# Side-chain requirements of a nanobody against a bacterial four-helix bundle protein

A helical surface that mixes arginines with aromatic and aliphatic side chains poses a double problem: a binder must fit the nonpolar groups while compensating any charges it removes from water. The target here, a bacterial four-helix bundle protein, presented such a surface. All structures and effects were computed rather than measured, each effect resting on how a structure prediction model rated the interface.

Target sequence: MLRTYQDLKVWQKAYALCLRVYKVTRIFPAEERYGLTSQMRRAAISIPCNIAEGYGRKTRKEYVQALYIAYGFNCVLETHVLWAVYLGYIASEGMKGLEEEIREVERMLKGLISSLESKE

Starting nanobody: QVQLVETGGGLVQPGGSLRLSCTASGFTSSDGMEYWVRQAPGKGLEWLSEIVPALGLTDYADSVKGRFTISRDNAKNTLYLQMNSLQPDDTAVYFCAKEVFGGGPGSEDKEYWGQGTQVTVSS

Numbering is sequential along each chain and follows no antibody scheme. At each step, a script mutated the nanobody, and the variant was compared with its parent, the best design so far.

## 1. Positions 50, 59 and 102

The mutations were E to V at position 50, D to V at position 59 and G to V at position 102. In CDR2, E50 had hydrogen-bonded to target Y22 and paired with R33 and R41, while D59 had touched target Y22 and paired with R26 and R41. In CDR3, G102 had grazed target R42.

Predicted affinity fell sharply, and the start was retained. The model could not place the variant reliably, plausibly because the target's arginines had lost their acidic partners.

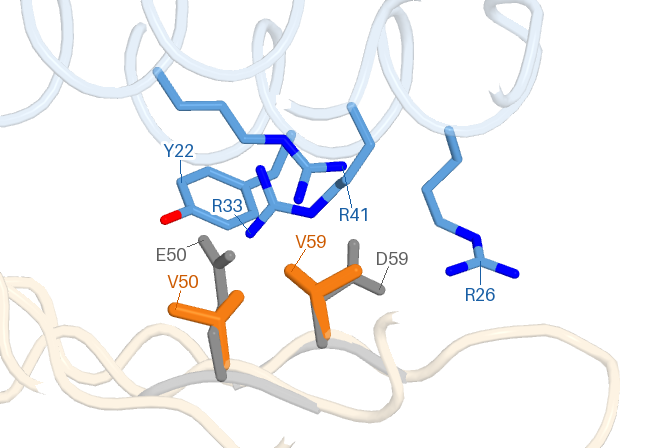
E to V at position 50 and D to V at position 59, overlaid on the earlier pose, with old side chains gray, new ones orange and target Y22, R26, R33 and R41 blue. The close-ups each come from a single predicted structure, whose polar contacts are dashed; the discussion ignores those that don't recur across predictions.

## 2. Positions 57, 105 and 109

This step combined L to M at position 57, P to F at position 105 and D to Q at position 109. L57 of CDR2 had rested against target C18, L19 and Y22. In CDR3, P105 had covered target G72, F73 and V76, and D109 had formed a salt bridge with target R42.

The variant underperformed in silico and was dropped. Its placement was uncertain, and altered packing could not be separated from lost charge.

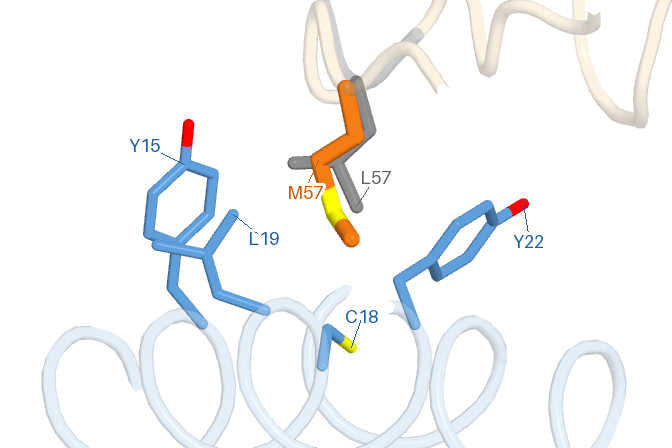
L to M at position 57, with target Y15, C18, L19 and Y22.

## 3. Position 55

The mutation was L to I at position 55 in CDR2. The leucine had sat among target Y15, I45, P48 and C49, with a backbone hydrogen bond to Y15.

Predicted binding was far weaker, so leucine stayed. No dependable pose emerged. Since the side chains are isomers, shape was the likely cause: isoleucine branches closer to the backbone.

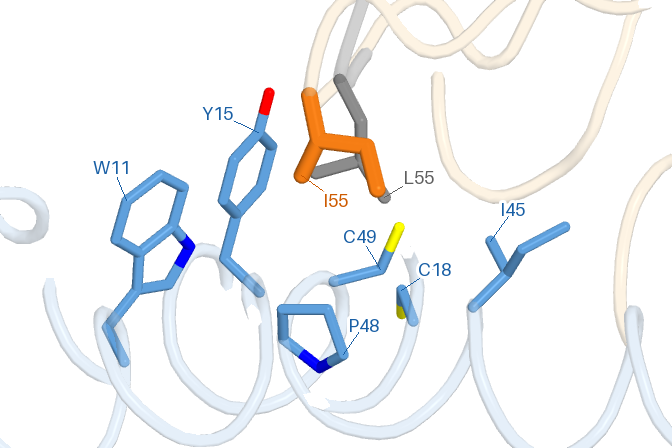
L to I at position 55, with target Y15, I45, P48 and C49.

## 4. Position 99

CDR3 received E to Q at position 99, where the glutamate had made no persistent contact with the target.

Predicted affinity rose, and the mutation was carried forward. Q99 only brushed target S38, too little to explain the gain. Removing a charge may have made this part of the loop easier to bury.

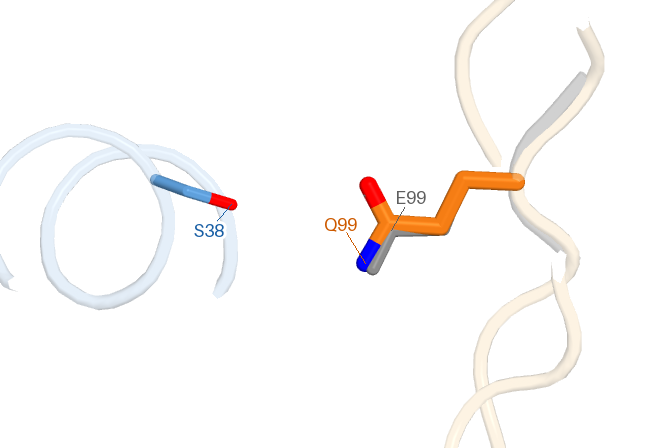
E to Q at position 99, with target S38.

## 5. Position 101

The mutation F to M at position 101 replaced a CDR3 ring that had lain against target R42 and I45.

A large predicted loss followed, and phenylalanine was kept. M101 touched target S46 and C49 instead, while binder W47 gained contact with target Y34 and binder D59 paired with target R33. These contacts apparently could not replace the ring's fit against the arginine and isoleucine.

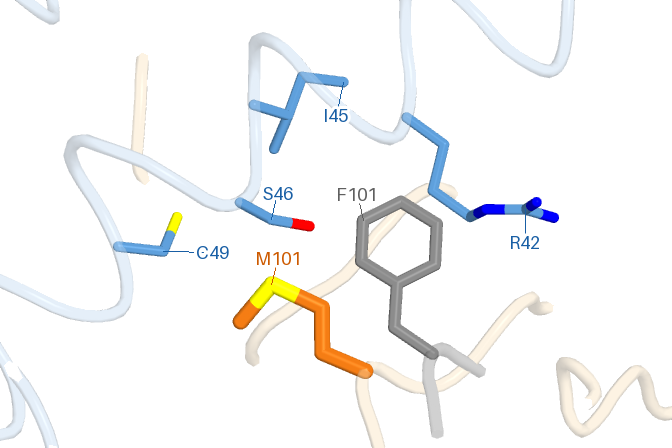
F to M at position 101, with target R42, I45, S46 and C49.

## 6. Position 59

This step made D to S at position 59. The aspartate had leaned on target Y22 and R26 and formed salt bridges with R26 and R41.

By the model, the variant was less likely to bind, and it was set aside. S59 retained only target Y22. A short, neutral side chain cannot offset arginine's charge, which probably explained the decline.

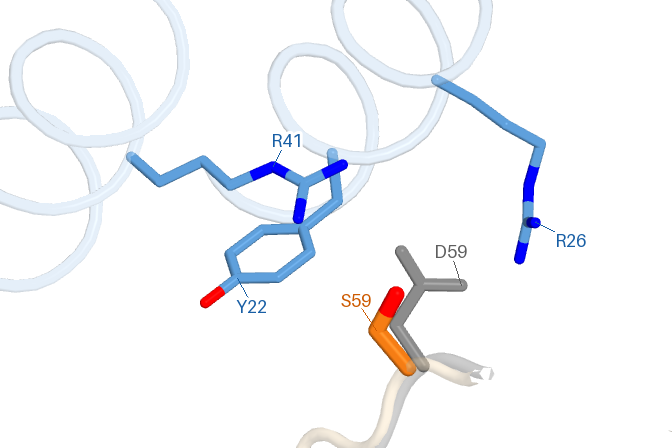
D to S at position 59, with target Y22, R26 and R41.

## 7. Positions 59 and 109

Here D to S at position 59 was joined by D to G at position 109. D59 had engaged target Y22, R26 and R41, and D109 had paired with target R42.

The variant underperformed badly in silico and was discarded. It could not be positioned with confidence. The larger loss than with serine alone suggested that D109 contributed, through its charge or by restraining the loop more than glycine did.

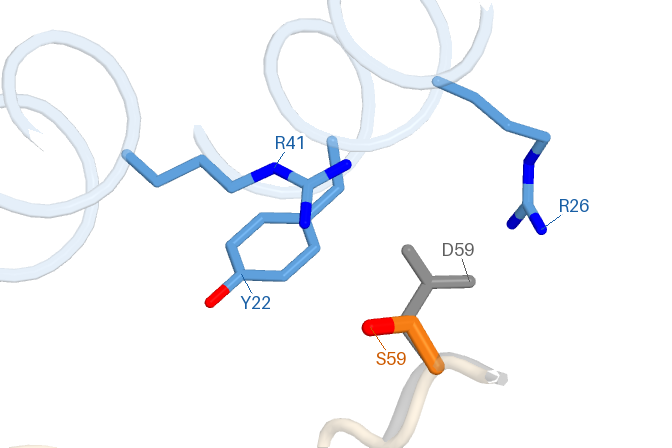
D to S at position 59, beside target Y22, R26 and R41.

## 8. Positions 101, 102 and 109

CDR3 received F to D at position 101, G to R at position 102 and D to T at position 109. F101 had contacted target R42 and I45, G102 had skimmed that arginine, and D109 had paired with it.

Predicted affinity fell, and none was kept. D101 took over the salt bridge to target R42, T109 hydrogen-bonded to the same residue, and R102 found no lasting partner. The polar contacts may not have repaid the lost packing against target I45.

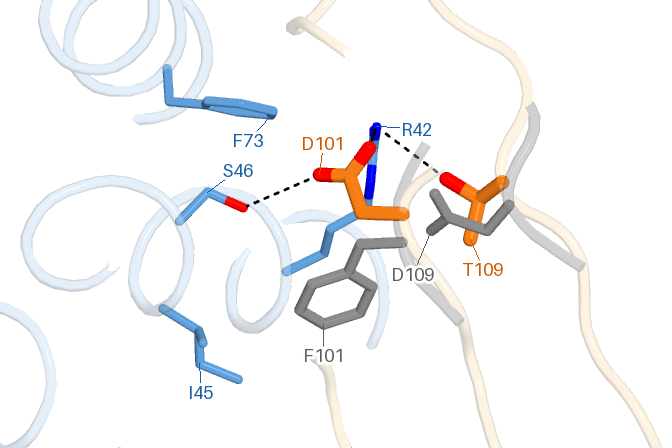
F to D at position 101 and D to T at position 109, with target R42, I45, S46 and F73.

## 9. Positions 33, 103 and 105

The mutations were M to I at position 33, G to P at position 103 and P to M at position 105. M33 of CDR1 had only just reached target I45. In CDR3, G103 had grazed target I69 and F73, and P105 had rested on target G72 and F73.

This variant outperformed its parent in silico and became the best design so far. I33 settled against target I45, M105 kept the proline's partners, and P103 made no steady contact. Closer packing or a stiffer loop could have helped, but no mutation was tested alone.

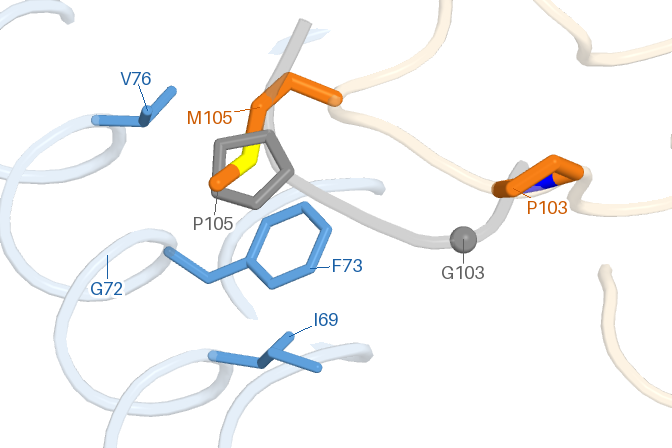
G to P at position 103 and P to M at position 105, with target I69, G72, F73 and V76.

## 10. Positions 101, 102 and 105

This step combined F to Y at position 101, G to V at position 102 and M to I at position 105. F101 had covered target R42 and I45, G102 had brushed target R42, and M105 had met target G72 and F73.

Predicted binding was weaker, and the parent was retained. Y101 and I105 kept those partners, and V102 made a backbone hydrogen bond to target R42. However, binder I33 lost target I45 and binder L55 lost target C49, suggesting that the altered CDR3 disturbed packing in the other loops.

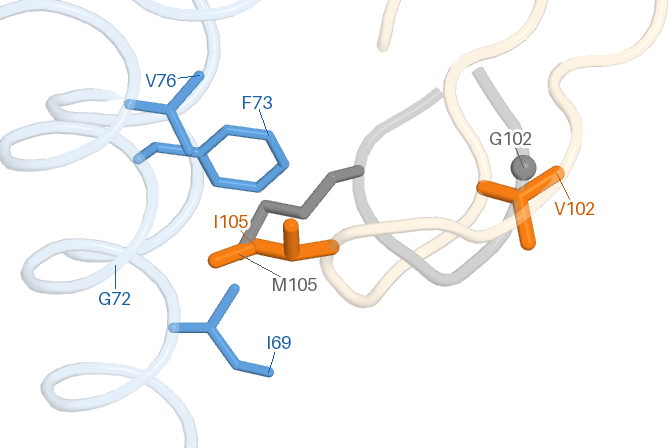
G to V at position 102 and M to I at position 105, with target I69, G72, F73 and V76.

## 11. Position 59

The mutation D to S at position 59 recurred in the design from step 9, where the aspartate still touched target Y22 and paired with R26 and R41.

It again brought a predicted loss and was rejected. Serine contacted only target Y22, so the salt bridges appeared to matter in this background too.

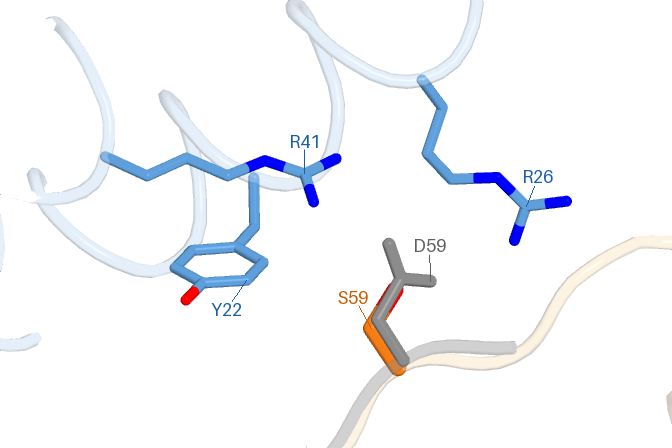
D to S at position 59, near target Y22, R26 and R41.

## 12. Position 104

CDR3 received G to N at position 104, where glycine had made glancing contact with target R42 and F73.

Predicted affinity was essentially unchanged, and glycine stayed. N104 lightly touched target F73, and binder D31 came near the like-charged target E53. Position 104 seemed peripheral enough to tolerate this side chain.

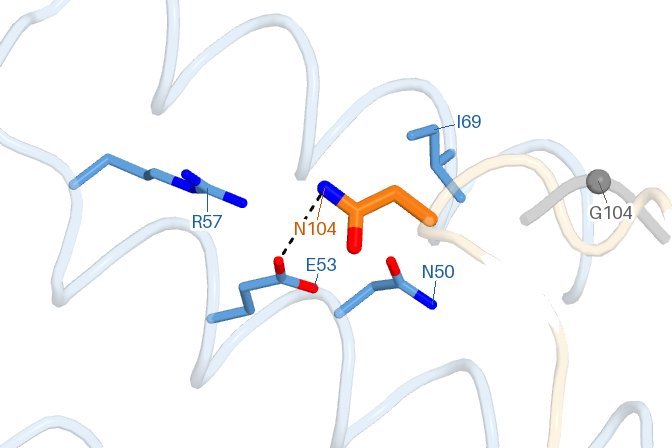
G to N at position 104, with the old binder overlaid on the new pose, near target N50, E53, R57 and I69.

## 13. Positions 50 and 59

The mutations were E to L at position 50 and D to F at position 59. Both acids had contacted target Y22, E50 with a hydrogen bond, and both had paired with target R41. D59 had also paired with target R26.

The model rated the variant far less likely to bind, and it was dropped. No reliable pose was found. As with the valines of step 1, nonpolar side chains presumably left the arginines uncompensated.

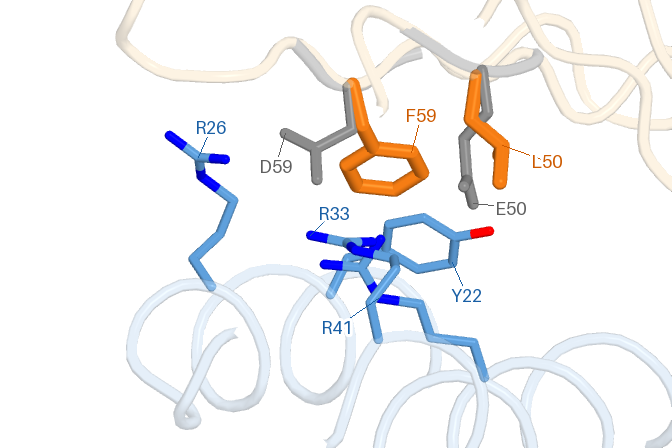
E to L at position 50 and D to F at position 59, overlaid on the earlier pose, with target Y22, R26, R33 and R41.

## 14. Position 57

This step made L to W at position 57, where leucine had lain against target L19 and Y22.

Predicted affinity fell steeply, so leucine remained. Yet W57 contacted target Y15, C18, L19 and Y22 and hydrogen-bonded to Y15. The contacts did not explain the loss, although the bulky indole may have strained the surrounding fit.

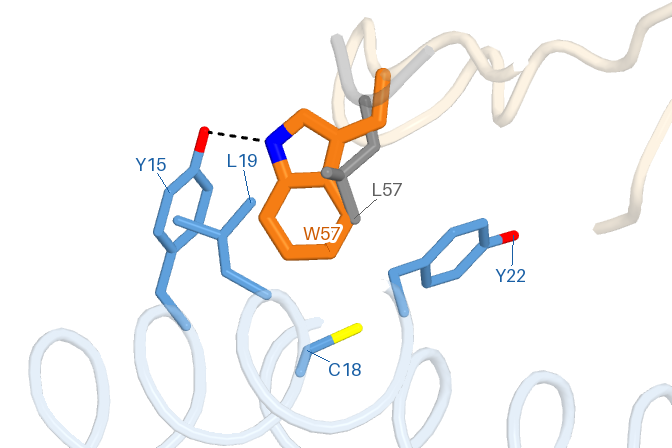
L to W at position 57, with target Y15, C18, L19 and Y22.

## 15. Positions 55 and 59

Here L to V at position 55 accompanied D to S at position 59. L55 had contacted target Y15, I45, P48 and C49, and D59 had engaged target Y22, R26 and R41.

Predicted binding was much weaker, and neither was kept. V55 touched only target Y15, losing the backbone hydrogen bond, and S59 only target Y22. The loss exceeded that from serine alone, suggesting that valine, shorter than leucine and β-branched like isoleucine, fitted poorly.

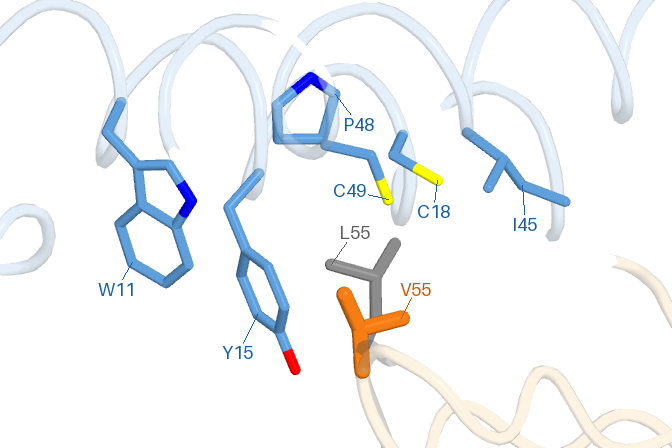
L to V at position 55, with target Y15, I45, P48 and C49.

## 16. Positions 57 and 59

This step paired L to W at position 57 with D to E at position 59. L57 had touched target L19 and Y22, and D59 had engaged target Y22, R26 and R41.

The predicted loss was large, and the variant was discarded. W57 again spanned target Y15, C18, L19 and Y22, while E59 kept only the salt bridge to target R26. Tryptophan alone had already been very costly, so the effect of the longer acid remained unclear.

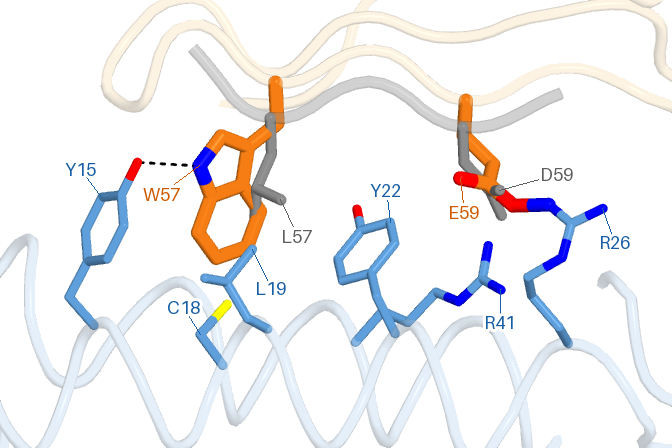
L to W at position 57 and D to E at position 59, with target Y15, L19, Y22, R26 and R41.

## 17. Positions 32 and 57

The mutations were G to S at position 32 and L to I at position 57. G32 of CDR1 had no regular target partner, whereas L57 had rested on target L19 and Y22.

Predicted binding was stronger, and both were carried forward. I57 added target Y15 and C18 to the leucine's contacts, and binder D31 reached target C49. S32 made no stable contact. Isoleucine may have covered the helix without excess bulk, or serine may have adjusted CDR1; their contributions were not separated.

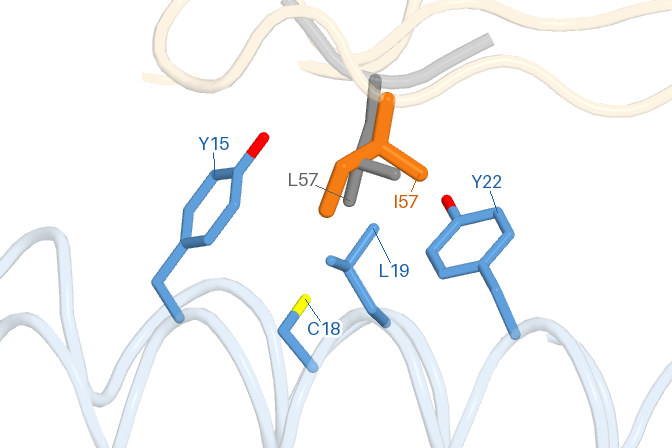
L to I at position 57, with target Y15, C18, L19 and Y22.

## 18. Position 101

The mutation was F to W at position 101, where the phenyl ring had lain against target R42 and I45.

The variant underperformed in silico and was not adopted. W101 kept these partners, and both it and binder D31 hydrogen-bonded to target S46. However, D31 lost target C49, binder I57 lost target Y15, and binder G102 lost a backbone hydrogen bond to target R42. The larger ring probably shifted the nanobody.

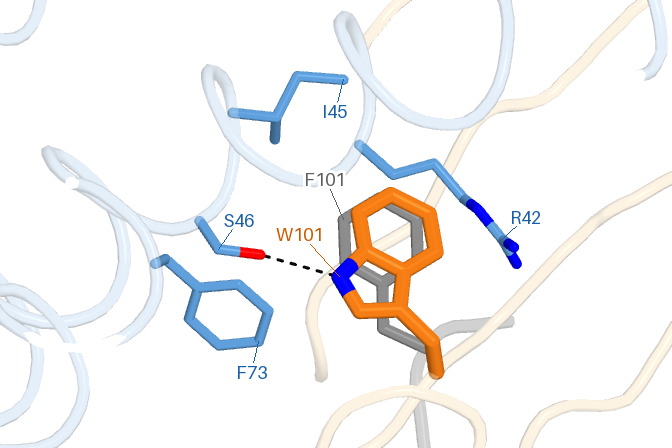
F to W at position 101, with target R42, I45, S46 and F73.

## The resulting design and the target's preferences

The best design overall came from step 17 and far outperformed the start in silico. It differed from the start by carrying S32, I33, I57, Q99, P103 and M105.

Final sequence: QVQLVETGGGLVQPGGSLRLSCTASGFTSSDSIEYWVRQAPGKGLEWLSEIVPALGITDYADSVKGRFTISRDNAKNTLYLQMNSLQPDDTAVYFCAKQVFGPGMGSEDKEYWGQGTQVTVSS

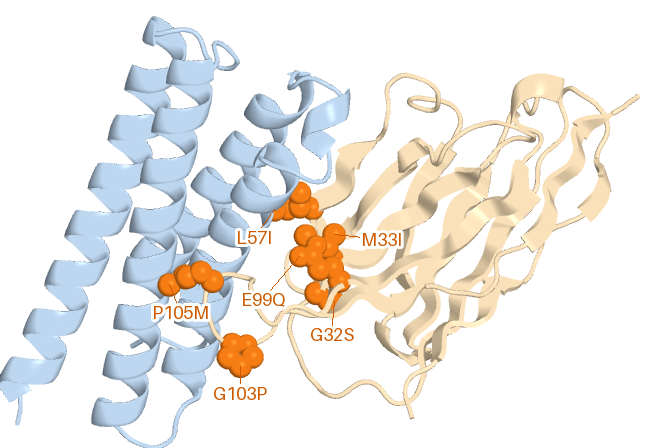
The final complex, with the target pale blue, the binder pale orange and side chains that differ from the start as orange spheres.

The predictions favored acids opposite the target's arginines: binder E50 against target R33 and R41, binder D59 against target R26 and R41, and binder D109 against target R42. Every variant that replaced any of them with a neutral residue lost predicted affinity. At binder position 99, where the acid had no target partner, neutral glutamine was preferred.

On the nonpolar surface, the predictions favored particular shapes: leucine at position 55 among target Y15, I45, P48 and C49, and phenylalanine at position 101 against target R42 and I45. Isoleucine at position 57 along target Y15, C18, L19 and Y22, isoleucine at position 33 on target I45, and methionine at position 105 over target G72, F73 and V76 were also favored, though only alongside other mutations.

The predictions argued against β-branching at position 55, methionine at position 101, and tryptophan at positions 57 or 101, even where the larger ring added a hydrogen bond.